Fitting a minibinder to a TonB C-terminal domain-containing protein

A surface that mixes hydrocarbon side chains with exposed polar groups poses a double problem. A binder gains by shielding the hydrocarbon from water, but it pays for every polar group that it buries without a partner. The site considered here, on a TonB C-terminal domain-containing protein from Nannocystis, was of this kind. Its strands carried leucine, valine and alanine, while its loops added proline, glycine, serine, glutamine and arginine.

Target sequence: MLARVLPTLALSLFACAAKLPSGISQLPLTVSVPQVTCPAVTNGAVHGTVVLDVQVGLGGRVELVHIDHDIGGGCGEIAAAALREAAFLPALDTDGHPVAHLFRYEYEFAAAK

Starting minibinder, 66 residues: SDEEYGPFAPVVAKAEARGVTTDDELVELVRRQFAKAMAGLPPEDRERNARELARLARRMLEERRQ

Predicted complex (target, then binder):
């Protein structure tokens, strides 16, 4: 009864990665992002992820956080606060130099303990 | 301090303590330090990133020597 779910995974790998922005050879990569809870998610009042625009500076620090899509319950501000404490590798341009870069981040809340 | 170099502070500290003088040594330090951050990249991209980030770390080391 269970063996029928396997066939489609073999073809779910896409050969192409998402297209990079012009002039960028590597997007910021996460070094650390605080994993926090949002009470409204934990109690089931809201669900989903918060989508933010995050600017990572040349040294890998977060310079700007803007909430693009909130889920309510104060969760957007909680996610934004967590990202202000985050660290990333900086984006690289096509010459390999670090550049400040604004990119989209989807924040998923930690499960309550 | 972490504020001066951000996530690169451990690489800079290790490179100074070990007296790193070659690009190959610095690339290896970067590769090891950021292995988790780069784990999702194809091997070719991990290697490219390690080389380019090592150039950044070298500039940090050169600035310290000034």
């Amino acid at each position: 009864m269970l063996a029928r779910v396997l066939p489609t995974l073999a073809l779910s790998l896409f050969a192409c990665a998402a297209k990079l922005p012009s002039g960028i050879s590597q997007l910021p990569l996460t070094v650390s992002v605080p994993q926090v809870t949002c009470p409204a998610v934990t109690n089931g009042a809201v669900h989903g992820t918060v989508v933010l625009d995050v600017q990572v500076g040349l040294g890998g620090r977060v310079e700007l956080v803007h909430i693009d899509h909130d889920i309510g319950g104060g969760c957007g501000e909680i996610a934004a606060a967590a990202l202000r404490e985050a660290a990333f590798l900086p984006a690289l341009d096509t010459d390999g130099h670090p550049v400040a870069h604004l990119f989209r981040y989807e924040y998923e809340f930690a499960a309550a303990k | 301090s972490d504020e001066e170099y951000g996530p690169f502070a451990p690489v800079v500290a290790k490179a100074e303590a070990r007296g790193v003088t070659t690009d190959d040594e610095l690339v290896e330090l970067v590769r090891r330090q950021f292995a988790k951050a780069m784990a999702g990249l194809p091997p070719e991209d991990r290697e490219r990133n390690a080389r380019e980030l090592a150039r950044l770390a070298r500039r940090m080391l050169e600035e310290r020597r000034q």

All structures and outcomes below were predicted, and none came from measurement.

In the starting model, binder Pro7 and Phe8, at the entrance to helix 1, lay against target Val31, Gly60 and Pro90. Helix 2 of the binder covered target Val31 and Leu89, and helix 3 ran past target Ser25, Gln26, Leu89, Leu92, Gly96 and Pro98. Each step made one or two swaps in the working design, meaning the best binder up to that point, and was judged against it.

Step 1 changed glutamate 4 to asparagine, and the swap was predicted to be damaging. Binder Glu4, in the N-terminal loop, had only grazed target Arg61, and the variant could not be placed on the target with confidence. Losing a negative charge near an arginine may have mattered, but so faint a contact did not explain the result.

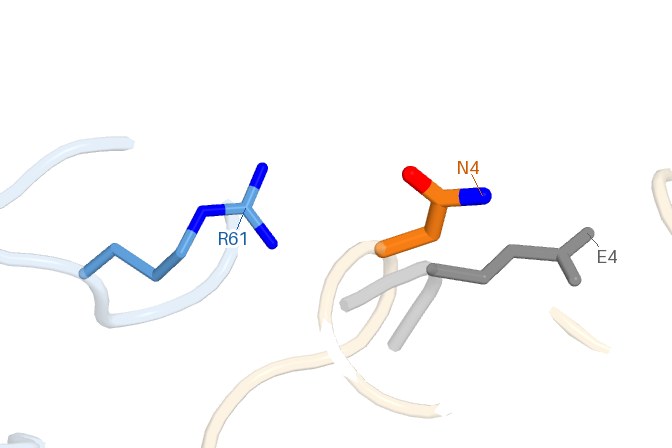
Glutamate 4 to asparagine is shown beside target Arg61, with the old side chain in gray, the new one in orange and the target in blue. Only one of the repeated predictions is pictured each time, with dashes for its possible hydrogen bonds; only those that persist from model to model count as bonds in the text.

In step 2, asparagine 49 to methionine, the modelled interface deteriorated. From helix 3, binder Asn49 had rested against target Gln26 and formed a hydrogen bond with it. Methionine has no amide with which to donate and accept such bonds, so a polar pairing was probably lost, although no reliable model of the new complex emerged.

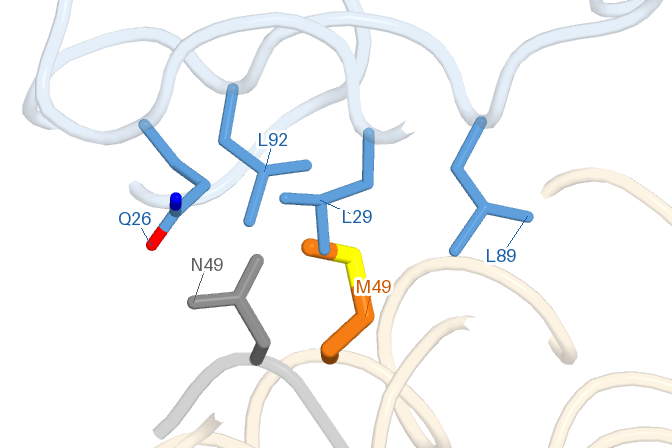
Asparagine 49 to methionine is shown with target Gln26, Leu29, Leu89 and Leu92.

Glutamate 52 to arginine, step 3, was predicted to be damaging. Binder Glu52, on helix 3, had lain against Leu92 and Gly96 in a target loop. Arginine reversed the charge and lengthened the side chain. Its reach may have been awkward so near the target's backbone, but the variant's position was too uncertain to tell.

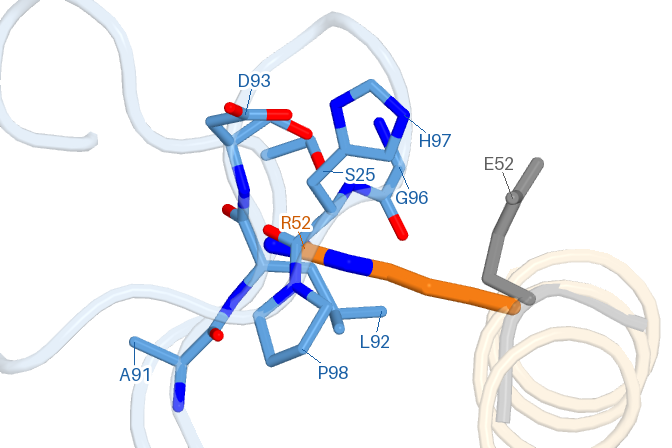
Glutamate 52 to arginine is overlaid on the earlier pose, near target Leu92, Asp93, Gly96 and Pro98.

Step 4 swapped methionine 38 to histidine, and the modelled interface deteriorated. Binder Met38, on helix 2, had lightly touched target Leu29 and Leu89. No dependable arrangement was found with histidine. A rigid polar ring plausibly suited those leucines less well than a flexible nonpolar chain.

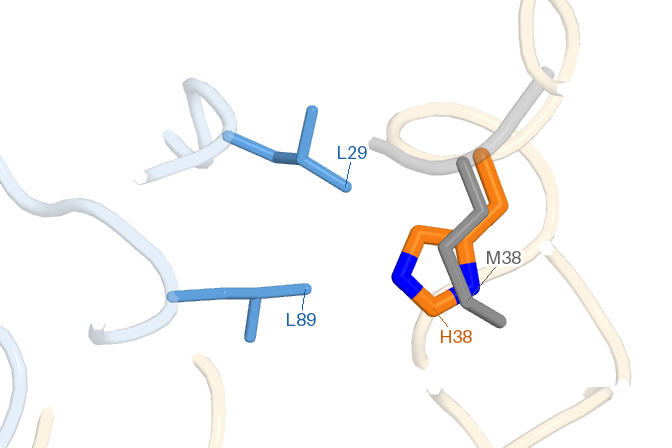
Methionine 38 to histidine is overlaid on the earlier pose, beside target Leu29 and Leu89.

Step 5 combined phenylalanine 34 to tyrosine with alanine 37 to glycine, a pair predicted to be damaging. On binder helix 2, Phe34 had covered target Val31 and Leu89, and Ala37 had met the same valine. Tyrosine brought a hydroxyl toward a greasy patch, while glycine removed a methyl group and tends to loosen helices. Either could have been responsible, and the variant had no trustworthy placement to examine.

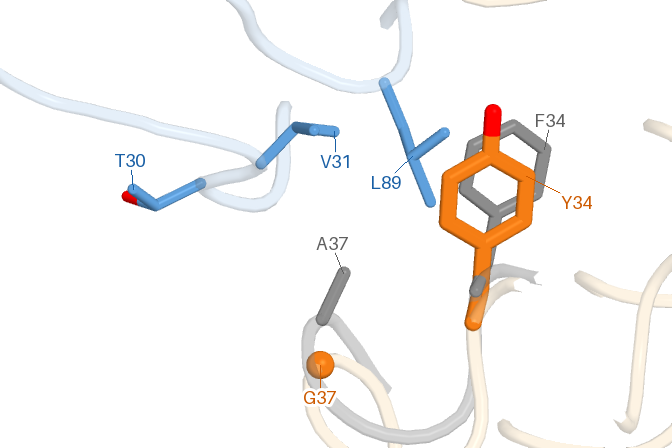
Phenylalanine 34 to tyrosine and alanine 37 to glycine are overlaid on the earlier pose, with target Thr30, Val31 and Leu89.

With arginine 55 to phenylalanine in step 6, the modelled interface deteriorated. Binder Arg55, on helix 3, had made no consistent contact with the target, and the variant's docking was uncertain. An exposed aromatic ring is generally less comfortable in water than a charge, but the contacts themselves offered no explanation.

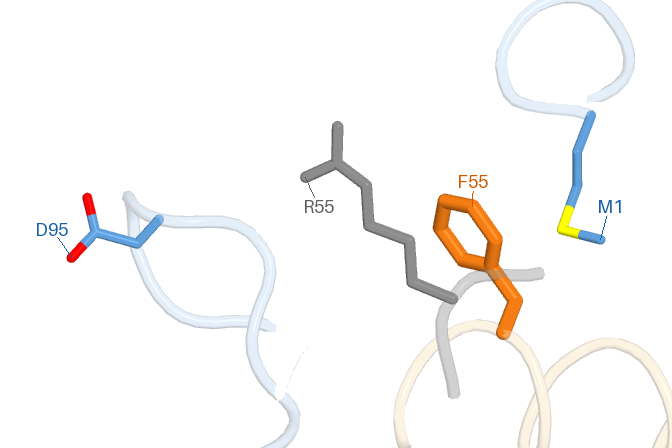
Arginine 55 to phenylalanine is shown with target Met1 and Asp95.

Step 7, glutamate 52 to tyrosine, was predicted to be damaging. The glutamate's contacts with target Leu92 and Gly96 gave way to a poorly defined complex. An aromatic ring can pack well on leucine, but this one may have needed more room than the target loop allowed.

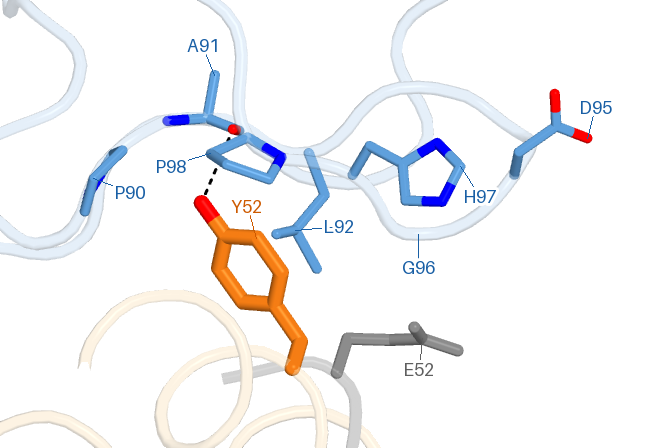
Glutamate 52 to tyrosine is shown among target residues including Leu92, Asp95, Gly96 and Pro98.

Step 8 changed lysine 14 to arginine, and the modelled interface deteriorated. Binder Lys14 sat on helix 1, away from the target, and the swap preserved its charge. Even so, the variant found no convincing position, for reasons the contacts did not reveal.

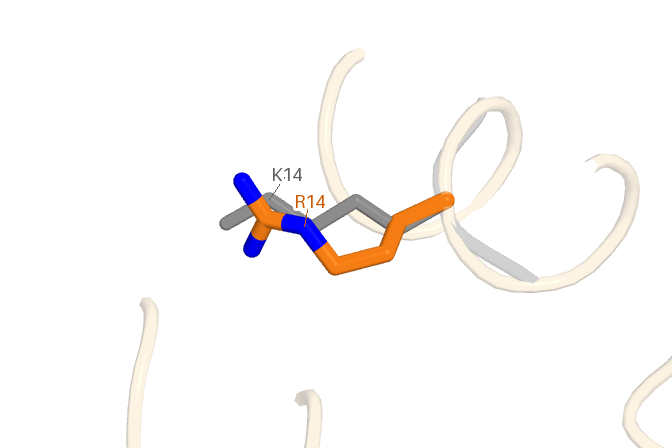
Lysine 14 to arginine is overlaid on the earlier pose, with no target residue near enough to draw.

In step 9, glutamate 52 to leucine was predicted to be damaging. Leucine offered a nonpolar partner for target Leu92, which the glutamate had touched, yet the complex could not be modelled reliably. Matching hydrocarbon with hydrocarbon was apparently not sufficient here.

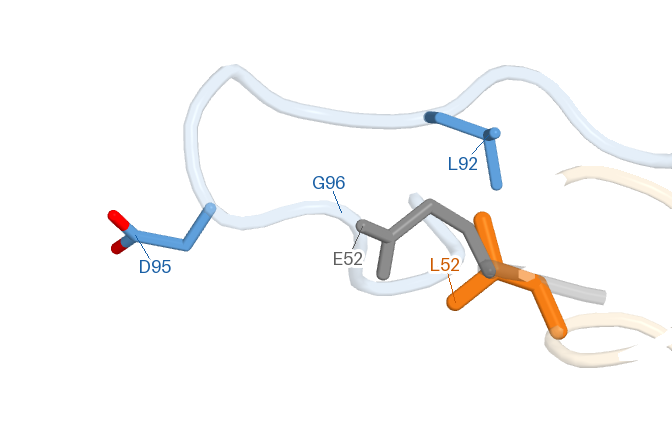
Glutamate 52 to leucine is shown with target Leu92, Asp95 and Gly96.

When step 10 swapped leucine 56 to tyrosine, the modelled interface deteriorated. Binder Leu56, farther along helix 3, had rested on the ring of target Pro98. The longer, stiffer tyrosine may have upset that compact nonpolar fit, though its own contacts could not be established.

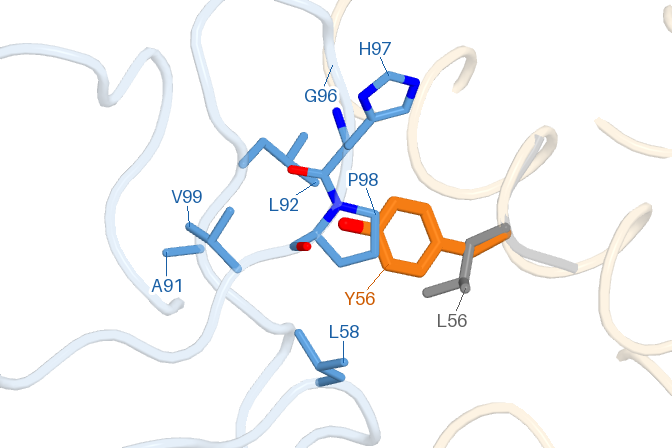
Leucine 56 to tyrosine is overlaid on the earlier pose, near target Leu58, Leu92, Pro98 and Val99.

Glutamate 52 to isoleucine, step 11, was predicted to be damaging, so the starting sequence remained the working design. No secure placement was obtained for the variant. Isoleucine branches right beside the backbone, and that bulk may have kept binder helix 3 from settling against target Leu92 and Gly96.

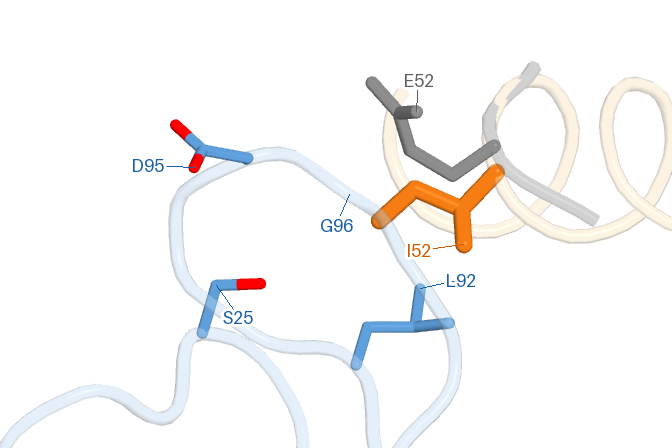
Glutamate 52 to isoleucine is overlaid on the earlier pose, with target Ser25, Leu92, Asp95 and Gly96.

Step 12 changed glutamate 52 to serine, and the modelled interface improved greatly. Binder Ser52 touched target Leu92 and Gly96 just as glutamate had, but with a much shorter side chain. Since arginine, tyrosine, leucine and isoleucine had all fared worse than glutamate, a reasonable inference was that this spot favored something small and polar. Removing a negative charge near target Asp95 might also have helped, but the other swaps had removed it too. Ser52 was carried forward.

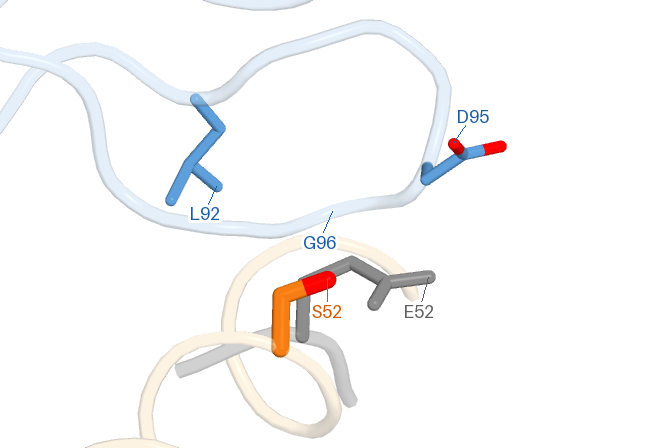
Glutamate 52 to serine is shown with target Leu92, Asp95 and Gly96.

Step 13, aspartate 45 to lysine, was predicted to be advantageous. Binder Asp45, on helix 3, had lacked any lasting contact with the target. Lys45 formed hydrogen bonds to the backbone of target Ser25 and to target Gln26, and also lay along that glutamine. The gain probably came from reach and donor chemistry, because lysine carries an ammonium group on a long chain and can serve oxygen atoms that a carboxylate cannot. Lys45 joined Ser52 in the working design.

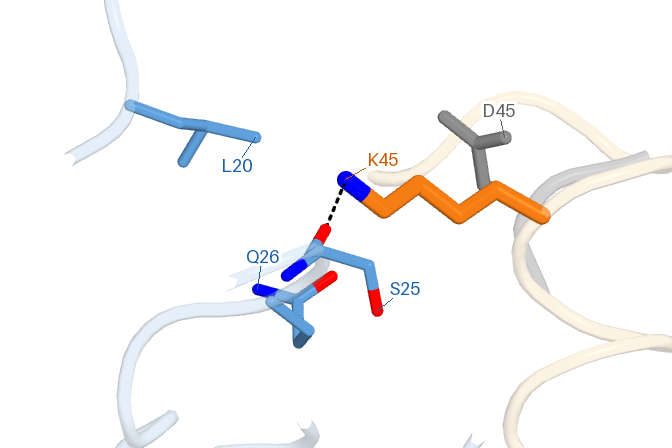
Aspartate 45 to lysine is shown with target Leu20, Ser25 and Gln26.

Step 14 paired glutamate 4 to lysine with glutamine 33 to arginine, and the pair was predicted to be tolerated, with essentially no change. Binder Lys4 skimmed target Arg61 as the glutamate had. On binder helix 2, Arg33 just reached target Val31, whereas Gln33 had made no regular contact. Both positions seemed peripheral, and neither swap was kept.

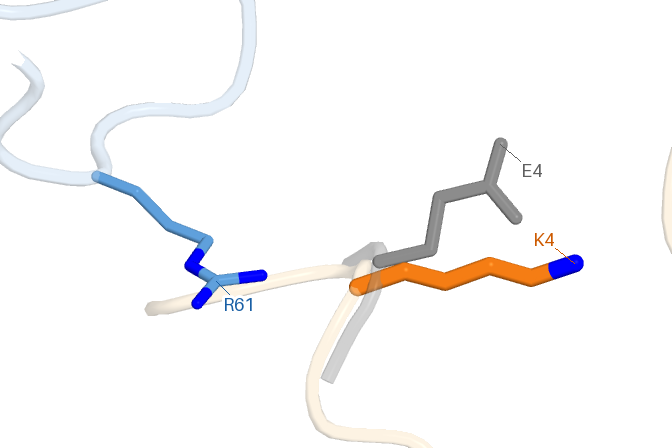
Glutamate 4 to lysine is shown beside target Arg61.

Glutamate 4 to tyrosine, in step 15, left the modelled interface about the same and was not adopted. Binder Tyr4 gave up the marginal contact with target Arg61 at no evident cost. Together with the lysine variant, this suggested that the working design did not need an acid here, and it left the earlier asparagine result unexplained.

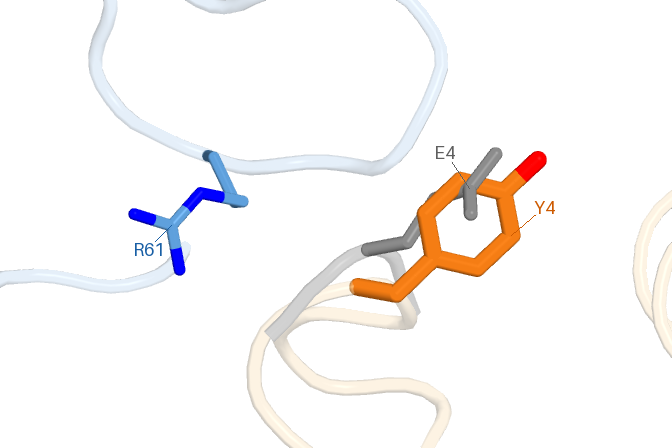
Glutamate 4 to tyrosine is shown beside target Arg61.

Step 16 swapped phenylalanine 8 to tyrosine, and the modelled interface deteriorated sharply. In the working design, binder Phe8 on helix 1 sat against target Gly59 and Pro90. Tyr8 only brushed those residues and target Leu89, and elsewhere binder Lys45 lost its packing against target Gln26. The added hydroxyl may have found neither room nor a partner, shifting the ring and disturbing the wider fit. Phe8 stayed.

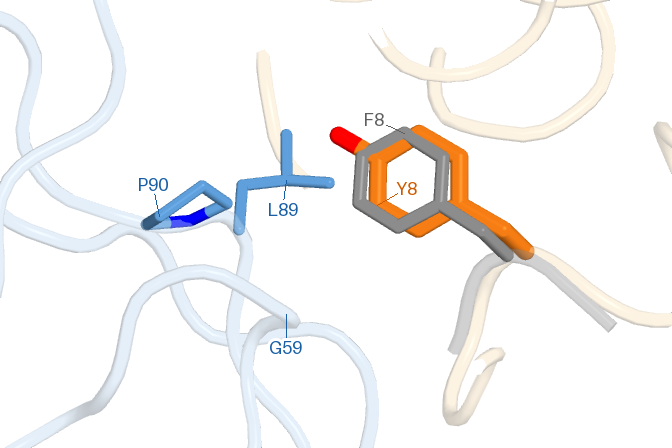
Phenylalanine 8 to tyrosine is shown with target Gly59, Leu89 and Pro90.

In step 17, proline 7 to aspartate together with leucine 53 to isoleucine was predicted to be severely damaging. Binder Pro7, in the loop before helix 1, had nestled against target Val31, Gly60 and Ala87, while binder Leu53 on helix 3 had covered target Leu89 and Pro90. The variant had no well-defined position on the target. Aspartate put a charge where a rigid nonpolar ring had been, and isoleucine moved a branch closer to the helix backbone. Both were plausible causes, and their effects could not be separated.

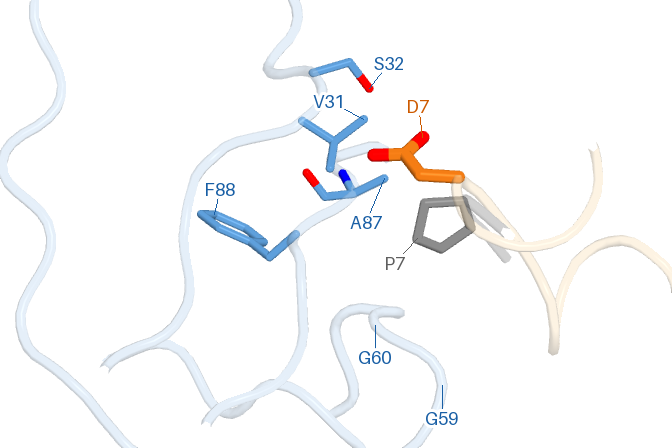
Proline 7 to aspartate is overlaid on the earlier pose, near target Val31, Gly59, Gly60 and Ala87.

With phenylalanine 34 to valine in step 18, the modelled interface deteriorated markedly. Binder Phe34 had spanned Val31 and Leu89 on the target's strands, whereas Val34 reached only the leucine. Both side chains are hydrophobic, so the loss pointed to the size and shape of the ring, perhaps compounded by valine's poorer fit in a helix. Phe34 was retained.

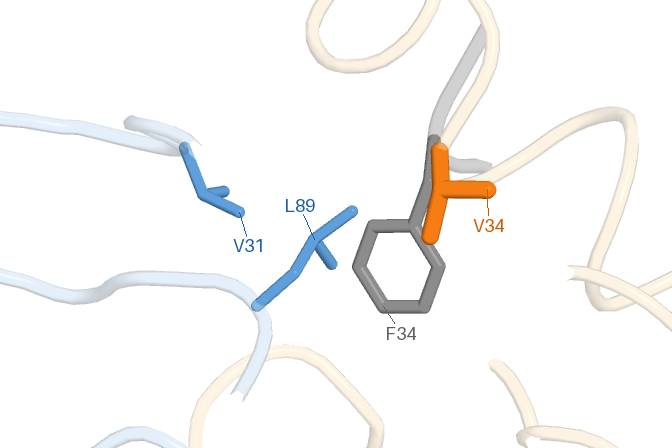
Phenylalanine 34 to valine is shown with target Val31 and Leu89.

Step 19 combined tyrosine 5 to threonine with leucine 53 to tyrosine, and the pair was predicted to be advantageous. In the binder's N-terminal loop, Tyr5 had scarcely met target Gly59, whereas Thr5 formed a hydrogen bond with target Arg61. Binder Tyr53 preserved the leucine's contacts with target Leu89 and Pro90, extended to target Leu92, and made a hydrogen bond to the backbone of target Pro90. Its ring and its hydroxyl thus both had partners.

The surrounding contacts shifted as well. Binder Asp2 came against target Gly59 and formed a salt bridge with target Arg61, and binder Phe8 gained packing against target Leu89. In exchange, binder Glu3 lost its backbone hydrogen bond to target Arg61, and binder Ala37 and Leu41 lost their packing against target Leu89 and Leu29, respectively. Neither swap was tried alone, so the gain could be credited only to the pair, and both were carried forward.

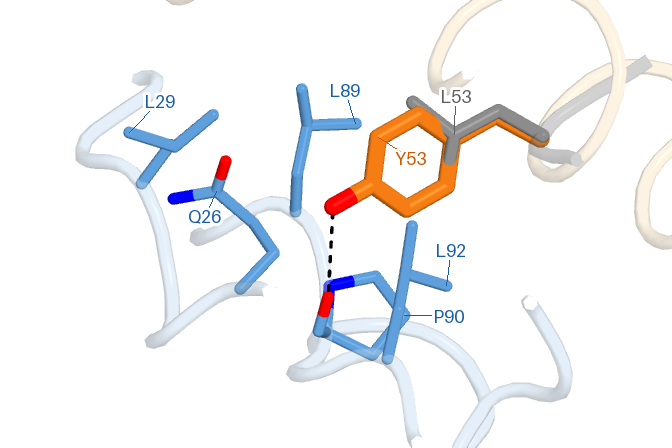
Leucine 53 to tyrosine is shown with target Gln26, Leu29, Leu89, Pro90 and Leu92.

The best design of the series was: SDEETGPFAPVVAKAEARGVTTDDELVELVRRQFAKAMAGLPPEKRERNARSYARLARRMLEERRQ

It differed from the start at binder Thr5, Lys45, Ser52 and Tyr53. It was predicted to be far better than the starting design, and its interface was modelled with confidence.

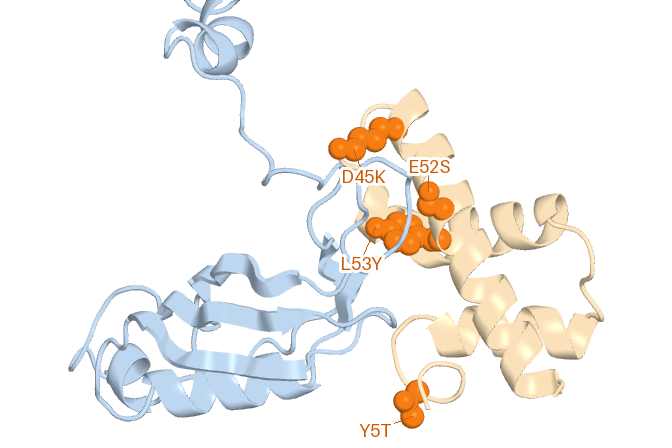
The whole final complex is shown with the target in pale blue, the binder in pale orange and the side chains that differ from the start as orange spheres.

Taken together, the predictions favored a closely fitted nonpolar center over target Val31, Leu89 and Pro90. Binder Pro7, Phe8 and Phe34 supplied much of it, supported by Ala37 and Met38, while binder Leu56 covered target Pro98. At binder position 53, the best design used a tyrosine that both packed on this surface and bonded to its backbone. Next door, at position 52, the preference was for a small polar side chain, and in the final model that serine also formed a hydrogen bond to the backbone of target Gly96.

Around this center, the predictions favored polar groups with definite partners. On one side, binder Lys45 reached target Ser25 and Gln26, and binder Asn49 bonded to the same glutamine. On the other, binder Asp2 and Thr5 engaged target Arg61. The models disfavored bulky replacements at binder position 52, tyrosine at 8 or 56, valine in place of the ring at 34, histidine at 38 and methionine in place of the amide at 49. Aspartate at binder position 7 and glycine at 37 were also suspect, though each was seen only alongside another swap.